Side-chain replacements in a minibinder against a DUF4902 domain

The starting design was an 82-residue helical minibinder directed at a DUF4902 domain-containing protein from Xanthomonadales.

Target sequence: MLKTLTSWWKNRQQARREALMFERQVVVSFDDTSVSATFPSGEVQSIAWTDVDCVAIETNDSGPWDADVWWLLEGAATRVAYPQGATGDSEMLDQFSDRFPRFNDAAVIEAVGCTSNARFVCWQRGGEA

Starting design: NNEDIEELDEEAYRGSRLGQLLYAMTKELFEAIYSGKVKDEKFLERLRREARELARRAESGKEDPYEIIKEIREIYREIKAQ

A model of the two together, with the target as the first chain:
């Protein structure tokens, strides 16, 4: 193996780990009342579960080793946005399924397969998905 | 080739909603690889090998599923770019 190929592989792996480290530094958490996302800047976004009017995923074309898949919990006055892979994210699908009737799993699958700029509504108050 | 999809260990993914999402993504990855859109045989063989390895890593339960998701999404972009 050439020294240059080995160095390229190591640099690629480091960039991938750094991308994952950024997303993990965002912390999404919840209790019975609300959802919050805390960013490395110290910014906190929060929304009461009862204030959520829409749950959506937005994808962008920055590539998978950037934050290219974002969850959005949207209300009339506030919203919470956090990237896929945030600390606490692995529990959120269960929370959405438990709290939102007819939560659209197919929309989630479609969104994670999309590598361009798009929006996918997974749940909307009033029965529209 | 349906054989790769049939060889997926669905039970390894059932423990969580994230695992079920990963299962669905892995199935769609093989479907994209075998869609006929990839014409270069060397590229196709590399994608097959990488997808099989990703499935094994996912089914082991020992790796970060978010890293595997990003690797799958990278292959999606490569197929699109051809």
């Amino acid at each position: 193996m050439l020294k240059t190929l080995t160095s390229w592989w190591k640099n690629r792996q480091q960039a991938r780990r750094e991308a994952l480290m950024f997303e993990r530094q965002v912390v999404v958490s919840f209790d019975d009342t609300s959802v919050s996302a805390t960013f490395p800047s110290g910014e906190v976004q929060s929304i009461a579960w009862t204030d959520v009017d829409c749950v959506a995923i937005e994808t962008n074309d920055s590539g998978p080793w950037d934050a290219d898949v974002w969850w959005l919990l949207e209300g009339a006055a506030t919203r919470v946005a956090y990237p896929q892979g945030a600390t606490g994210d692995s529990e959120m699908l269960d929370q959405f399924s438990d709290r939102f009737p007819r939560f659209n799993d197919a929309a989630v699958i479609e969104a994670v397969g999309c590598t361009s700029n798009a929006r996918f509504v997974c749940w909307q108050r009033g029965g529209e998905a | 080739n349906n054989e790769d999809i049939e060889e997926l260990d669905e039970e390894a993914y059932r423990g969580s909603r994230l695992g079920q999402l990963l299962y669905a993504m892995t199935k769609e990855l093989f479907e994209a690889i075998y869609s006929g859109k990839v014409k270069d045989e060397k590229f196709l063989e590399r994608l097959r090998r990488e997808a099989r390895e990703l499935a094994r890593r996912a089914e082991s339960g020992k790796e970060d599923p978010y890293e595997i998701i990003k690797e799958i999404r990278e292959i999606y972009r490569e197929i699109k770019a051809q």

All structures and binding effects described here came from computation, not experiment.

The binder met the target with its second and fourth helices. On the second, Leu21, Ala24 and Met25 covered a hydrophobic patch formed by the target's Val108, Ile109 and Val112, while Arg17 paired with target Asp105. On the fourth, Tyr66 lay across target Gln84, Gly85, Asp89 and Ser90, and Lys70, Arg73 and Glu74 formed salt bridges with the target's Glu23, Asp68 and Arg12, respectively.

Each variant was made from, and compared with, the best design up to that point, called the reference. Replacements were always in the binder.

Variant 1. With isoleucine in place of Lys70 and threonine in place of Arg77, the variant showed much poorer predicted binding. It could not be placed reliably on the target. Lys70 had paired with target Glu23, and both original residues had hydrogen-bonded to the backbone of a target loop. Short, uncharged side chains probably could not supply these links. The starting design remained the reference.

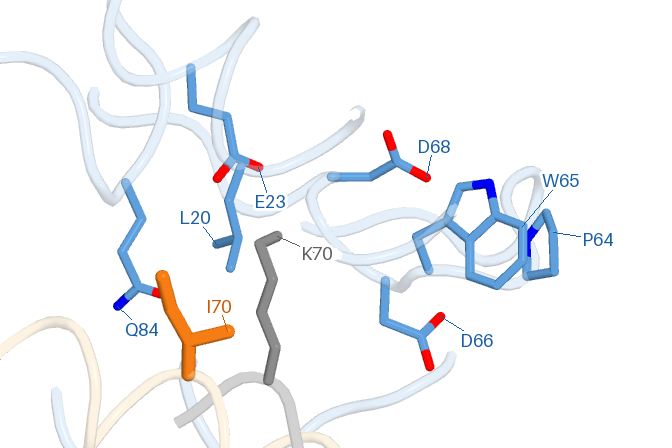
Isoleucine in place of Lys70 near target Glu23, Pro64, Trp65 and Asp66, with the old side chain gray, the new one orange and target residues blue. Only one of the repeated predictions is pictured each time, with dashes for its possible hydrogen bonds; the discussion ignores those that don't recur across predictions.

Variant 2. With tryptophan in place of Arg73 and leucine in place of Lys80, binding was expected to stay about level. Arg73 had paired with target Asp68 and hydrogen-bonded to the backbone of Val112 and Cys114. In a shifted pose, the tryptophan lay against target Ile109 and Gly113 and bonded to the Ile109 backbone, perhaps compensating. Position 80 had made little contact to lose. Neither replacement was kept.

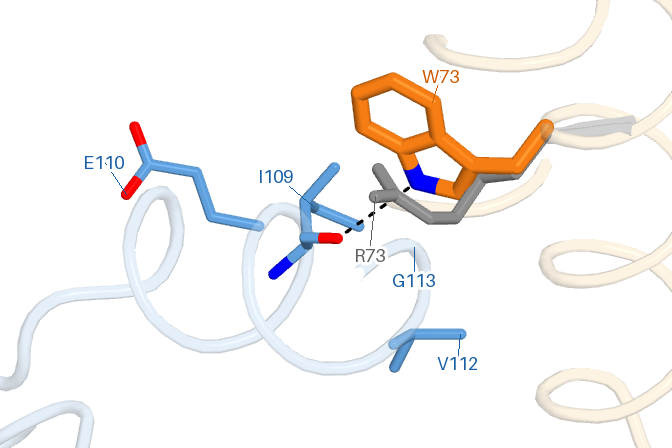
Tryptophan in place of Arg73 near target Ile109, Val112 and Gly113, with the earlier binder overlaid on the variant's pose.

Variant 3. Phenylalanine in place of Leu21, leucine in place of Met25 and leucine in place of Arg73 gave a binder predicted to be far looser, and were discarded. No dependable pose emerged. Leucine could not reproduce the polar bonds of Arg73, and the other replacements may have fitted the target's hydrophobic patch poorly, but their effects could not be separated.

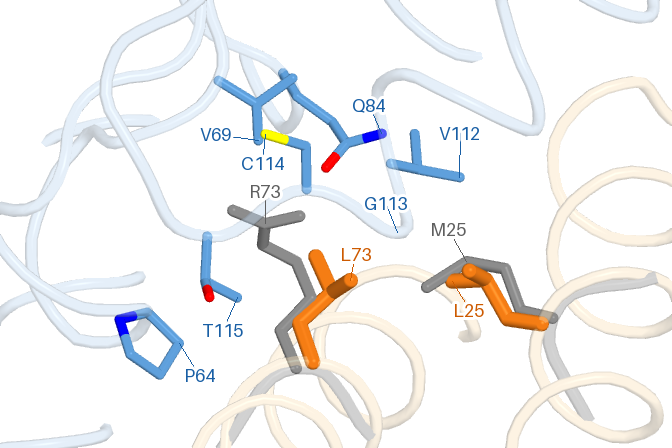
Leucines in place of Arg73 and Met25, overlaid on the reference pose near target Val69, Val112 and Cys114.

Variant 4. With methionine in place of Arg17, serine in place of Tyr66 and glutamine in place of Arg77, the binder was predicted to be inferior. Methionine still touched target Leu93 but lost the Asp105 salt bridge. Serine hydrogen-bonded to target Gln84 and Asp89 without covering the surface as the ring had, and glutamine retained contact only with target Thr115. Any of these losses could have contributed, and the reference stood.

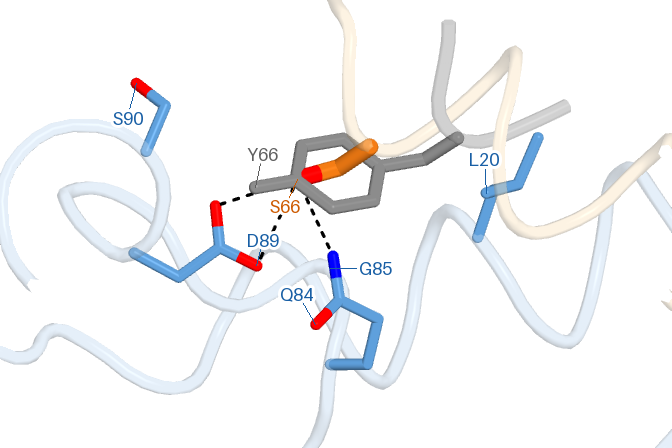
Serine in place of Tyr66 near target Gln84, Gly85, Asp89 and Ser90.

Variant 5. Aspartate in place of Tyr34 and phenylalanine in place of Tyr66 were together likely to benefit binding. Position 34 had no lasting target contact before or after. Phe66 gave up the hydrogen bonds to target Asp89 and Ser90 but covered the same surface, suggesting that the ring mattered more than the hydroxyl. The binder's Leu21 and Met25 also gained contacts with target Leu93 and Ile109, respectively. This variant became the reference.

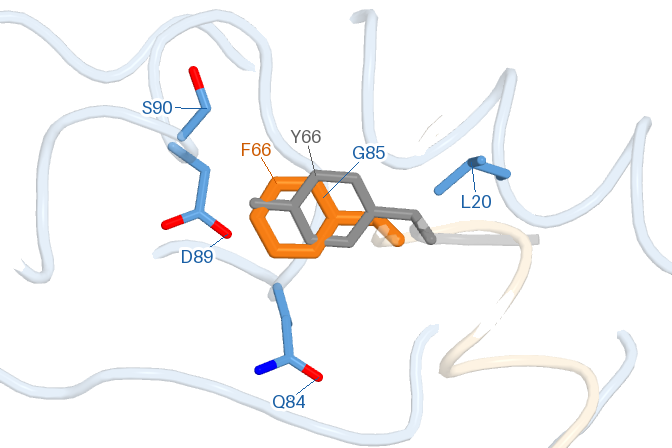
Phenylalanine in place of Tyr66 near target Gln84, Gly85, Asp89 and Ser90.

Variant 6. In the modelled complex, a variant with lysine in place of Arg17, leucine in place of Phe43 and valine in place of Glu78 bound more favorably. Lys17 preserved the salt bridge to target Asp105 and the contact with Leu93, and traded a hydrogen bond to Ser97 for one from its own backbone to Asp94. Position 43 stayed off the interface, while Val78 forfeited a salt bridge to target Arg12. These exchanges did not clearly explain the gain. All three replacements passed into the new reference.

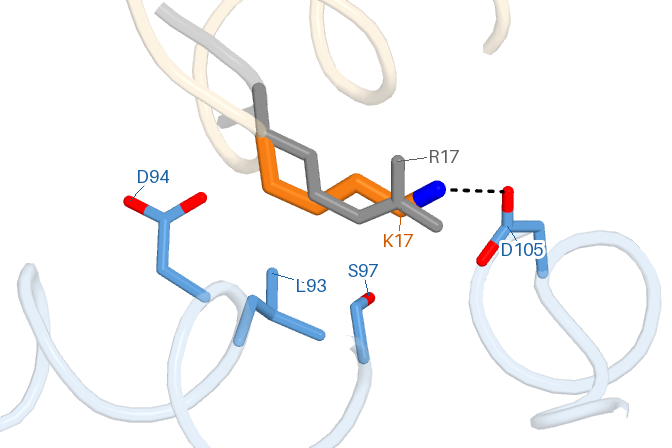
Lysine in place of Arg17 near target Leu93, Asp94, Ser97 and Asp105.

Variant 7. The variant with leucine in place of Phe66, leucine in place of Glu67 and arginine in place of Tyr76 showed far weaker predicted binding. It sat differently on the target: Leu66 moved to the target's Asp105, Ala106 and Ile109, Leu67 lost touch with target Leu20, and Arg76 paired with target Asp94. The new contacts apparently did not make up for the original arrangement, so the reference was retained.

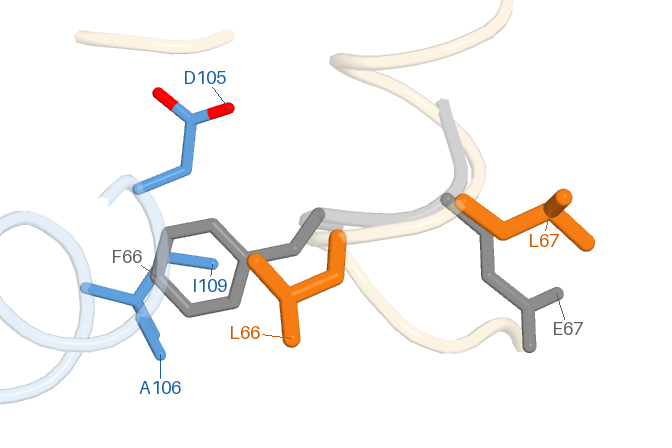
Leucines in place of Phe66 and Glu67, with target Asp105, Ala106 and Ile109 and the earlier binder overlaid on the variant's pose.

Variant 8. With leucine in place of Thr26, lysine in place of Leu44 and glycine in place of Ala58, binding was expected to remain much the same. None of these positions engaged the target steadily with either side chain, which probably explained the tolerance. The replacements were not carried forward.

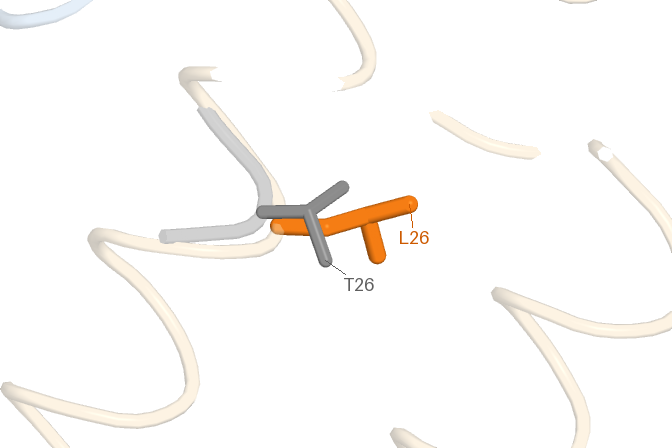
Leucine in place of Thr26, with no target residue near enough to be drawn.

Variant 9. Histidine in place of Leu18, glutamine in place of Met25 and aspartate in place of Phe66 yielded a binder predicted to be looser. His18 kept contact with target Leu93 but lost Ser90, and Gln25 set a polar amide against target Ile109 and Val112. Asp66 gained a salt bridge to target Arg24 but lay close to the like charge of Asp89. Repulsion and poorer hydrophobic matching may have outweighed the new bridge. The reference was unchanged.

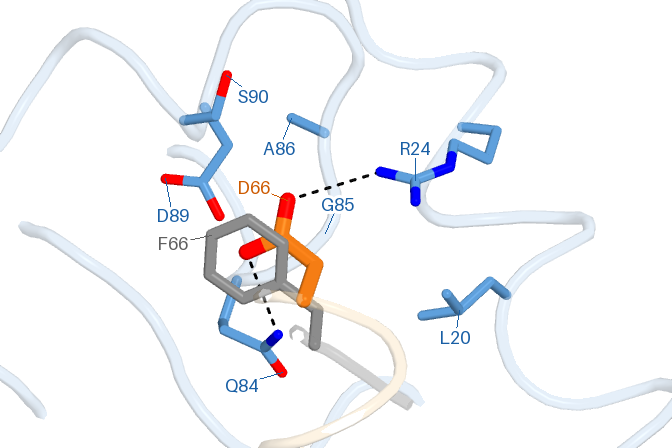
Aspartate in place of Phe66 near target Arg24, Gln84 and Asp89.

Variant 10. With glutamine in place of Asp64, tyrosine in place of Phe66 and phenylalanine in place of Tyr76, the binder was predicted to be markedly inferior. Gln64 lost the salt bridge to target Arg24. The restored tyrosine hydrogen-bonded to that arginine and lay against target Leu20 and Gly85, away from Asp89 and Ser90, while Phe76 still met target Gly113. Since tyrosine had occupied the original site in the starting design, losing Asp64 may have helped displace it. Nothing was kept.

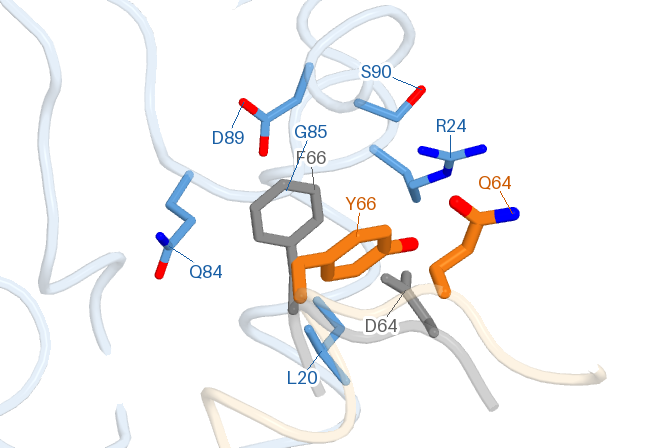
Tyrosine in place of Phe66 and glutamine in place of Asp64 near target Leu20, Arg24 and Gly85.

Variant 11. Methionine in place of Leu8 and asparagine in place of Lys80 were likely neutral for binding. Position 8 remained clear of the target. Asn80 hydrogen-bonded to target Thr115 and the Gly113 backbone, where lysine had only grazed the surface. Meanwhile, target Arg12 switched its salt bridge from the binder's Glu74 to Glu50. Bonds at an exposed edge compete with water and may have added little. The reference stood.

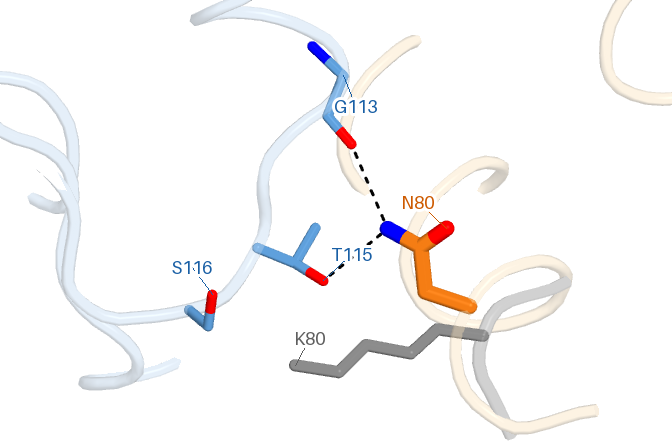
Asparagine in place of Lys80 near target Gly113, Thr115 and Ser116.

Variant 12. In the models, a variant with arginine in place of Glu50, alanine in place of Ile69 and isoleucine in place of Arg73 bound far less favorably and was set aside. Its position on the target was uncertain. Glu50 had touched target Trp9, and Ile69 had rested on target Val112. Shrinking the latter while removing the Arg73 salt bridge and backbone bonds plausibly weakened the grip around Val112 from both sides.

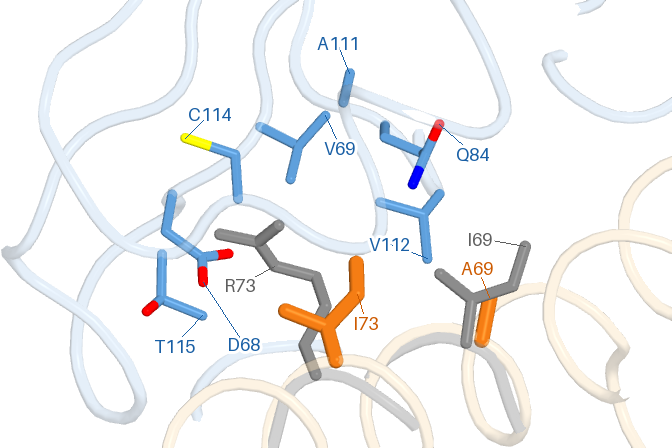
Isoleucine in place of Arg73 and alanine in place of Ile69, overlaid on the reference pose near target Asp68, Val112 and Cys114.

Variant 13. The variant with arginine in place of Leu18 and methionine in place of Leu21 showed poorer predicted binding. Met21 kept the leucine's contacts and added target Ile109. Arg18 paired with target Asp89 but left Ser90 and Leu93, while the binder's Lys17 lost touch with target Asp94 and Phe66 with Asp89. The salt bridge seemingly did not repay this disruption, and neither replacement was adopted.

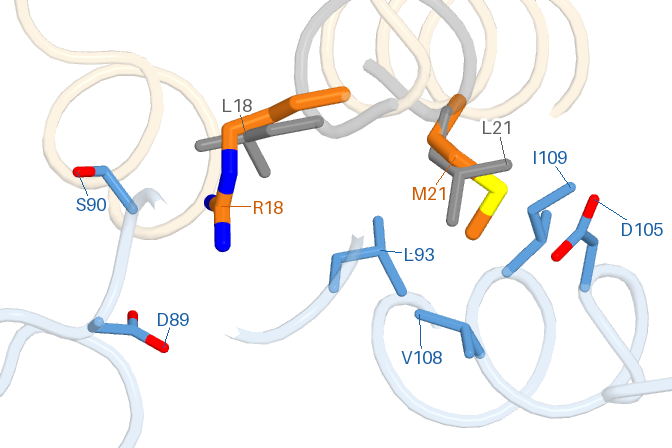
Methionine in place of Leu21 and arginine in place of Leu18 near target Asp89, Leu93 and Ile109.

Variant 14. With glutamine in place of Glu67 and phenylalanine in place of Ile69, binding was expected to decrease. Gln67 only brushed target Leu20, on which the glutamate had rested. Phe69 still met target Val112, but the binder's Leu18, Leu21 and Glu28 each lost a contact, although others formed. The larger ring may have nudged the second helix out of place. The reference was retained.

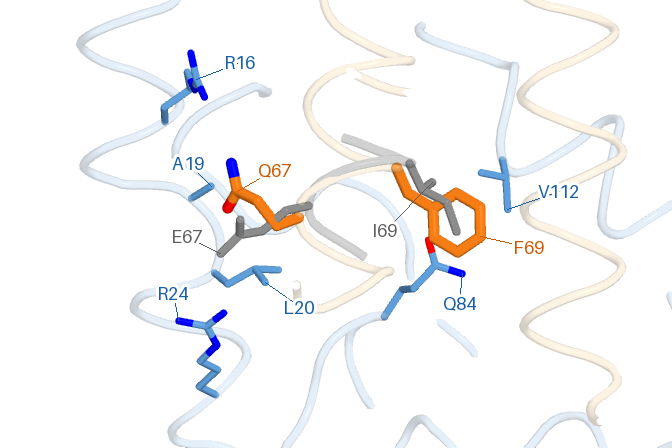
Glutamine in place of Glu67 and phenylalanine in place of Ile69 near target Leu20 and Val112.

Variant 15. Isoleucine in place of Arg73 and tyrosine in place of Glu74 gave a binder predicted to be much looser, and were dropped. The models offered no trustworthy pose. The original neighbors had formed salt bridges with target Asp68 and Arg12, respectively, so removing both charges probably deprived the fourth helix of important anchors.

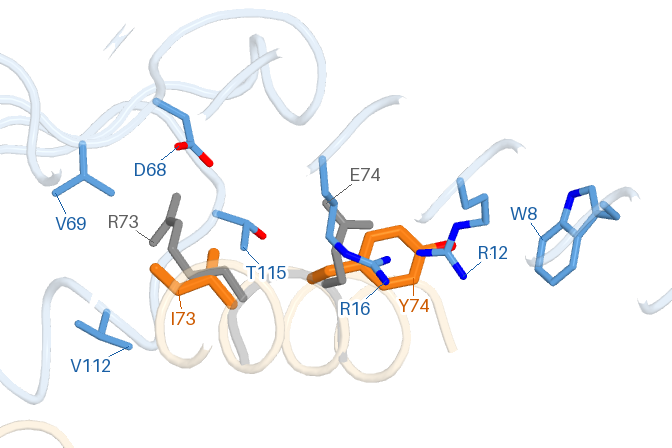
Isoleucine in place of Arg73 and tyrosine in place of Glu74, overlaid on the reference pose near target Arg12, Arg16 and Asp68.

Variant 16. With phenylalanine in place of Leu18, glutamate in place of Leu21 and glutamate in place of Phe66, the binder was predicted to be greatly inferior. No binding mode could be assigned with confidence. In the reference pose, Glu21 would have faced the target's hydrophobic Leu93 and Val108 and acidic Asp105, and Glu66 would have approached target Asp89. Buried and repelling charges were plausible causes, though Phe18 could also have contributed. The reference stood.

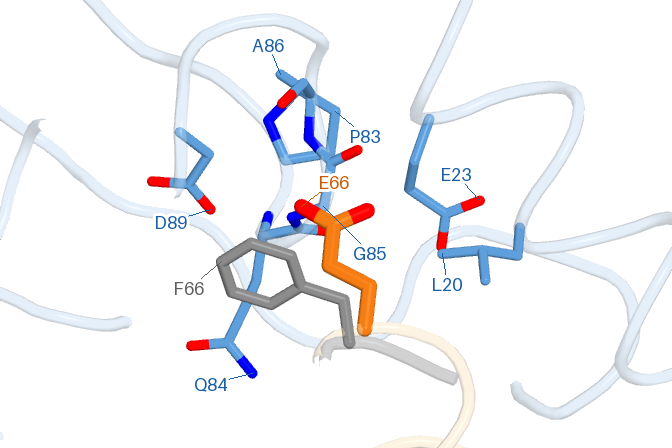
Glutamate in place of Phe66, overlaid on the reference pose near target Glu23, Gln84 and Asp89.

Variant 17. Tyrosine in place of Arg46 and tyrosine in place of Arg73 were likely to be strongly detrimental to binding, and were not kept. The variant had no well-defined placement. Arg46 had only skimmed target Trp9, so loss of the Arg73 bonds to target Asp68 and the nearby backbone was the likelier cause. Whatever had allowed tryptophan there earlier was evidently not guaranteed by an aromatic ring.

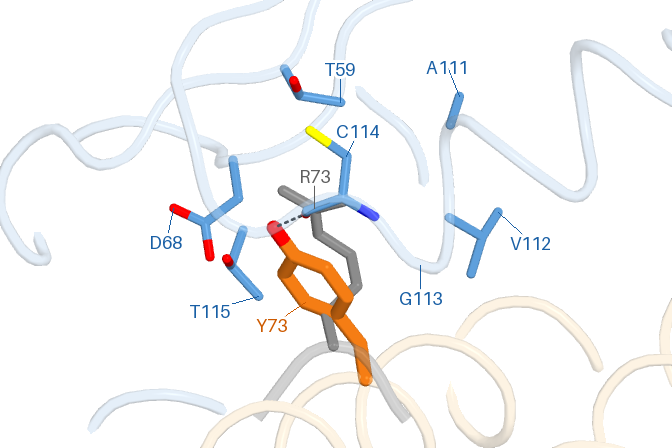
Tyrosine in place of Arg73 near target Asp68, Ala111, Val112 and Cys114.

The best design overall was variant 6, which was predicted to bind better than the start and had a confidently modelled interface. It carried lysine in place of Arg17, aspartate in place of Tyr34, leucine in place of Phe43, phenylalanine in place of Tyr66 and valine in place of Glu78.

Final design: NNEDIEELDEEAYRGSKLGQLLYAMTKELFEAIDSGKVKDEKLLERLRREARELARRAESGKEDPFEIIKEIREIYRVIKAQ

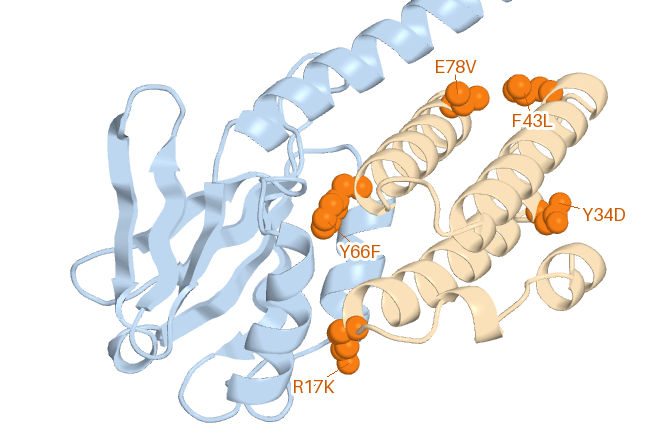
The final complex, with the target pale blue, the binder pale orange and side chains that differ from the start as orange spheres.

Because replacements always came in groups, the role of each position was an inference. On the binder's second helix, the predictions favored a positive charge at 17, facing target Asp105, and hydrophobic side chains at 18, 21 and 25, covering the target's Leu93, Val108, Ile109 and Val112. On the fourth, they favored phenylalanine at 66, across target Gln84, Gly85, Asp89 and Ser90, and isoleucine at 69, against target Val112.

Around these contacts, the predictions favored complementary charges: binder Asp64 for target Arg24, Lys70 for Glu23 and Asp68, Glu74 for Arg12, and Arg73 and Arg77 for Asp68. Arg73 also bonded to the target backbone, and only a variant with tryptophan there held level without it, in a shifted pose. The predictions disfavored leucine, isoleucine or tyrosine at 73, small or acidic residues at 66, and polar or charged residues at 18, 21 and 25, even when a new salt bridge appeared.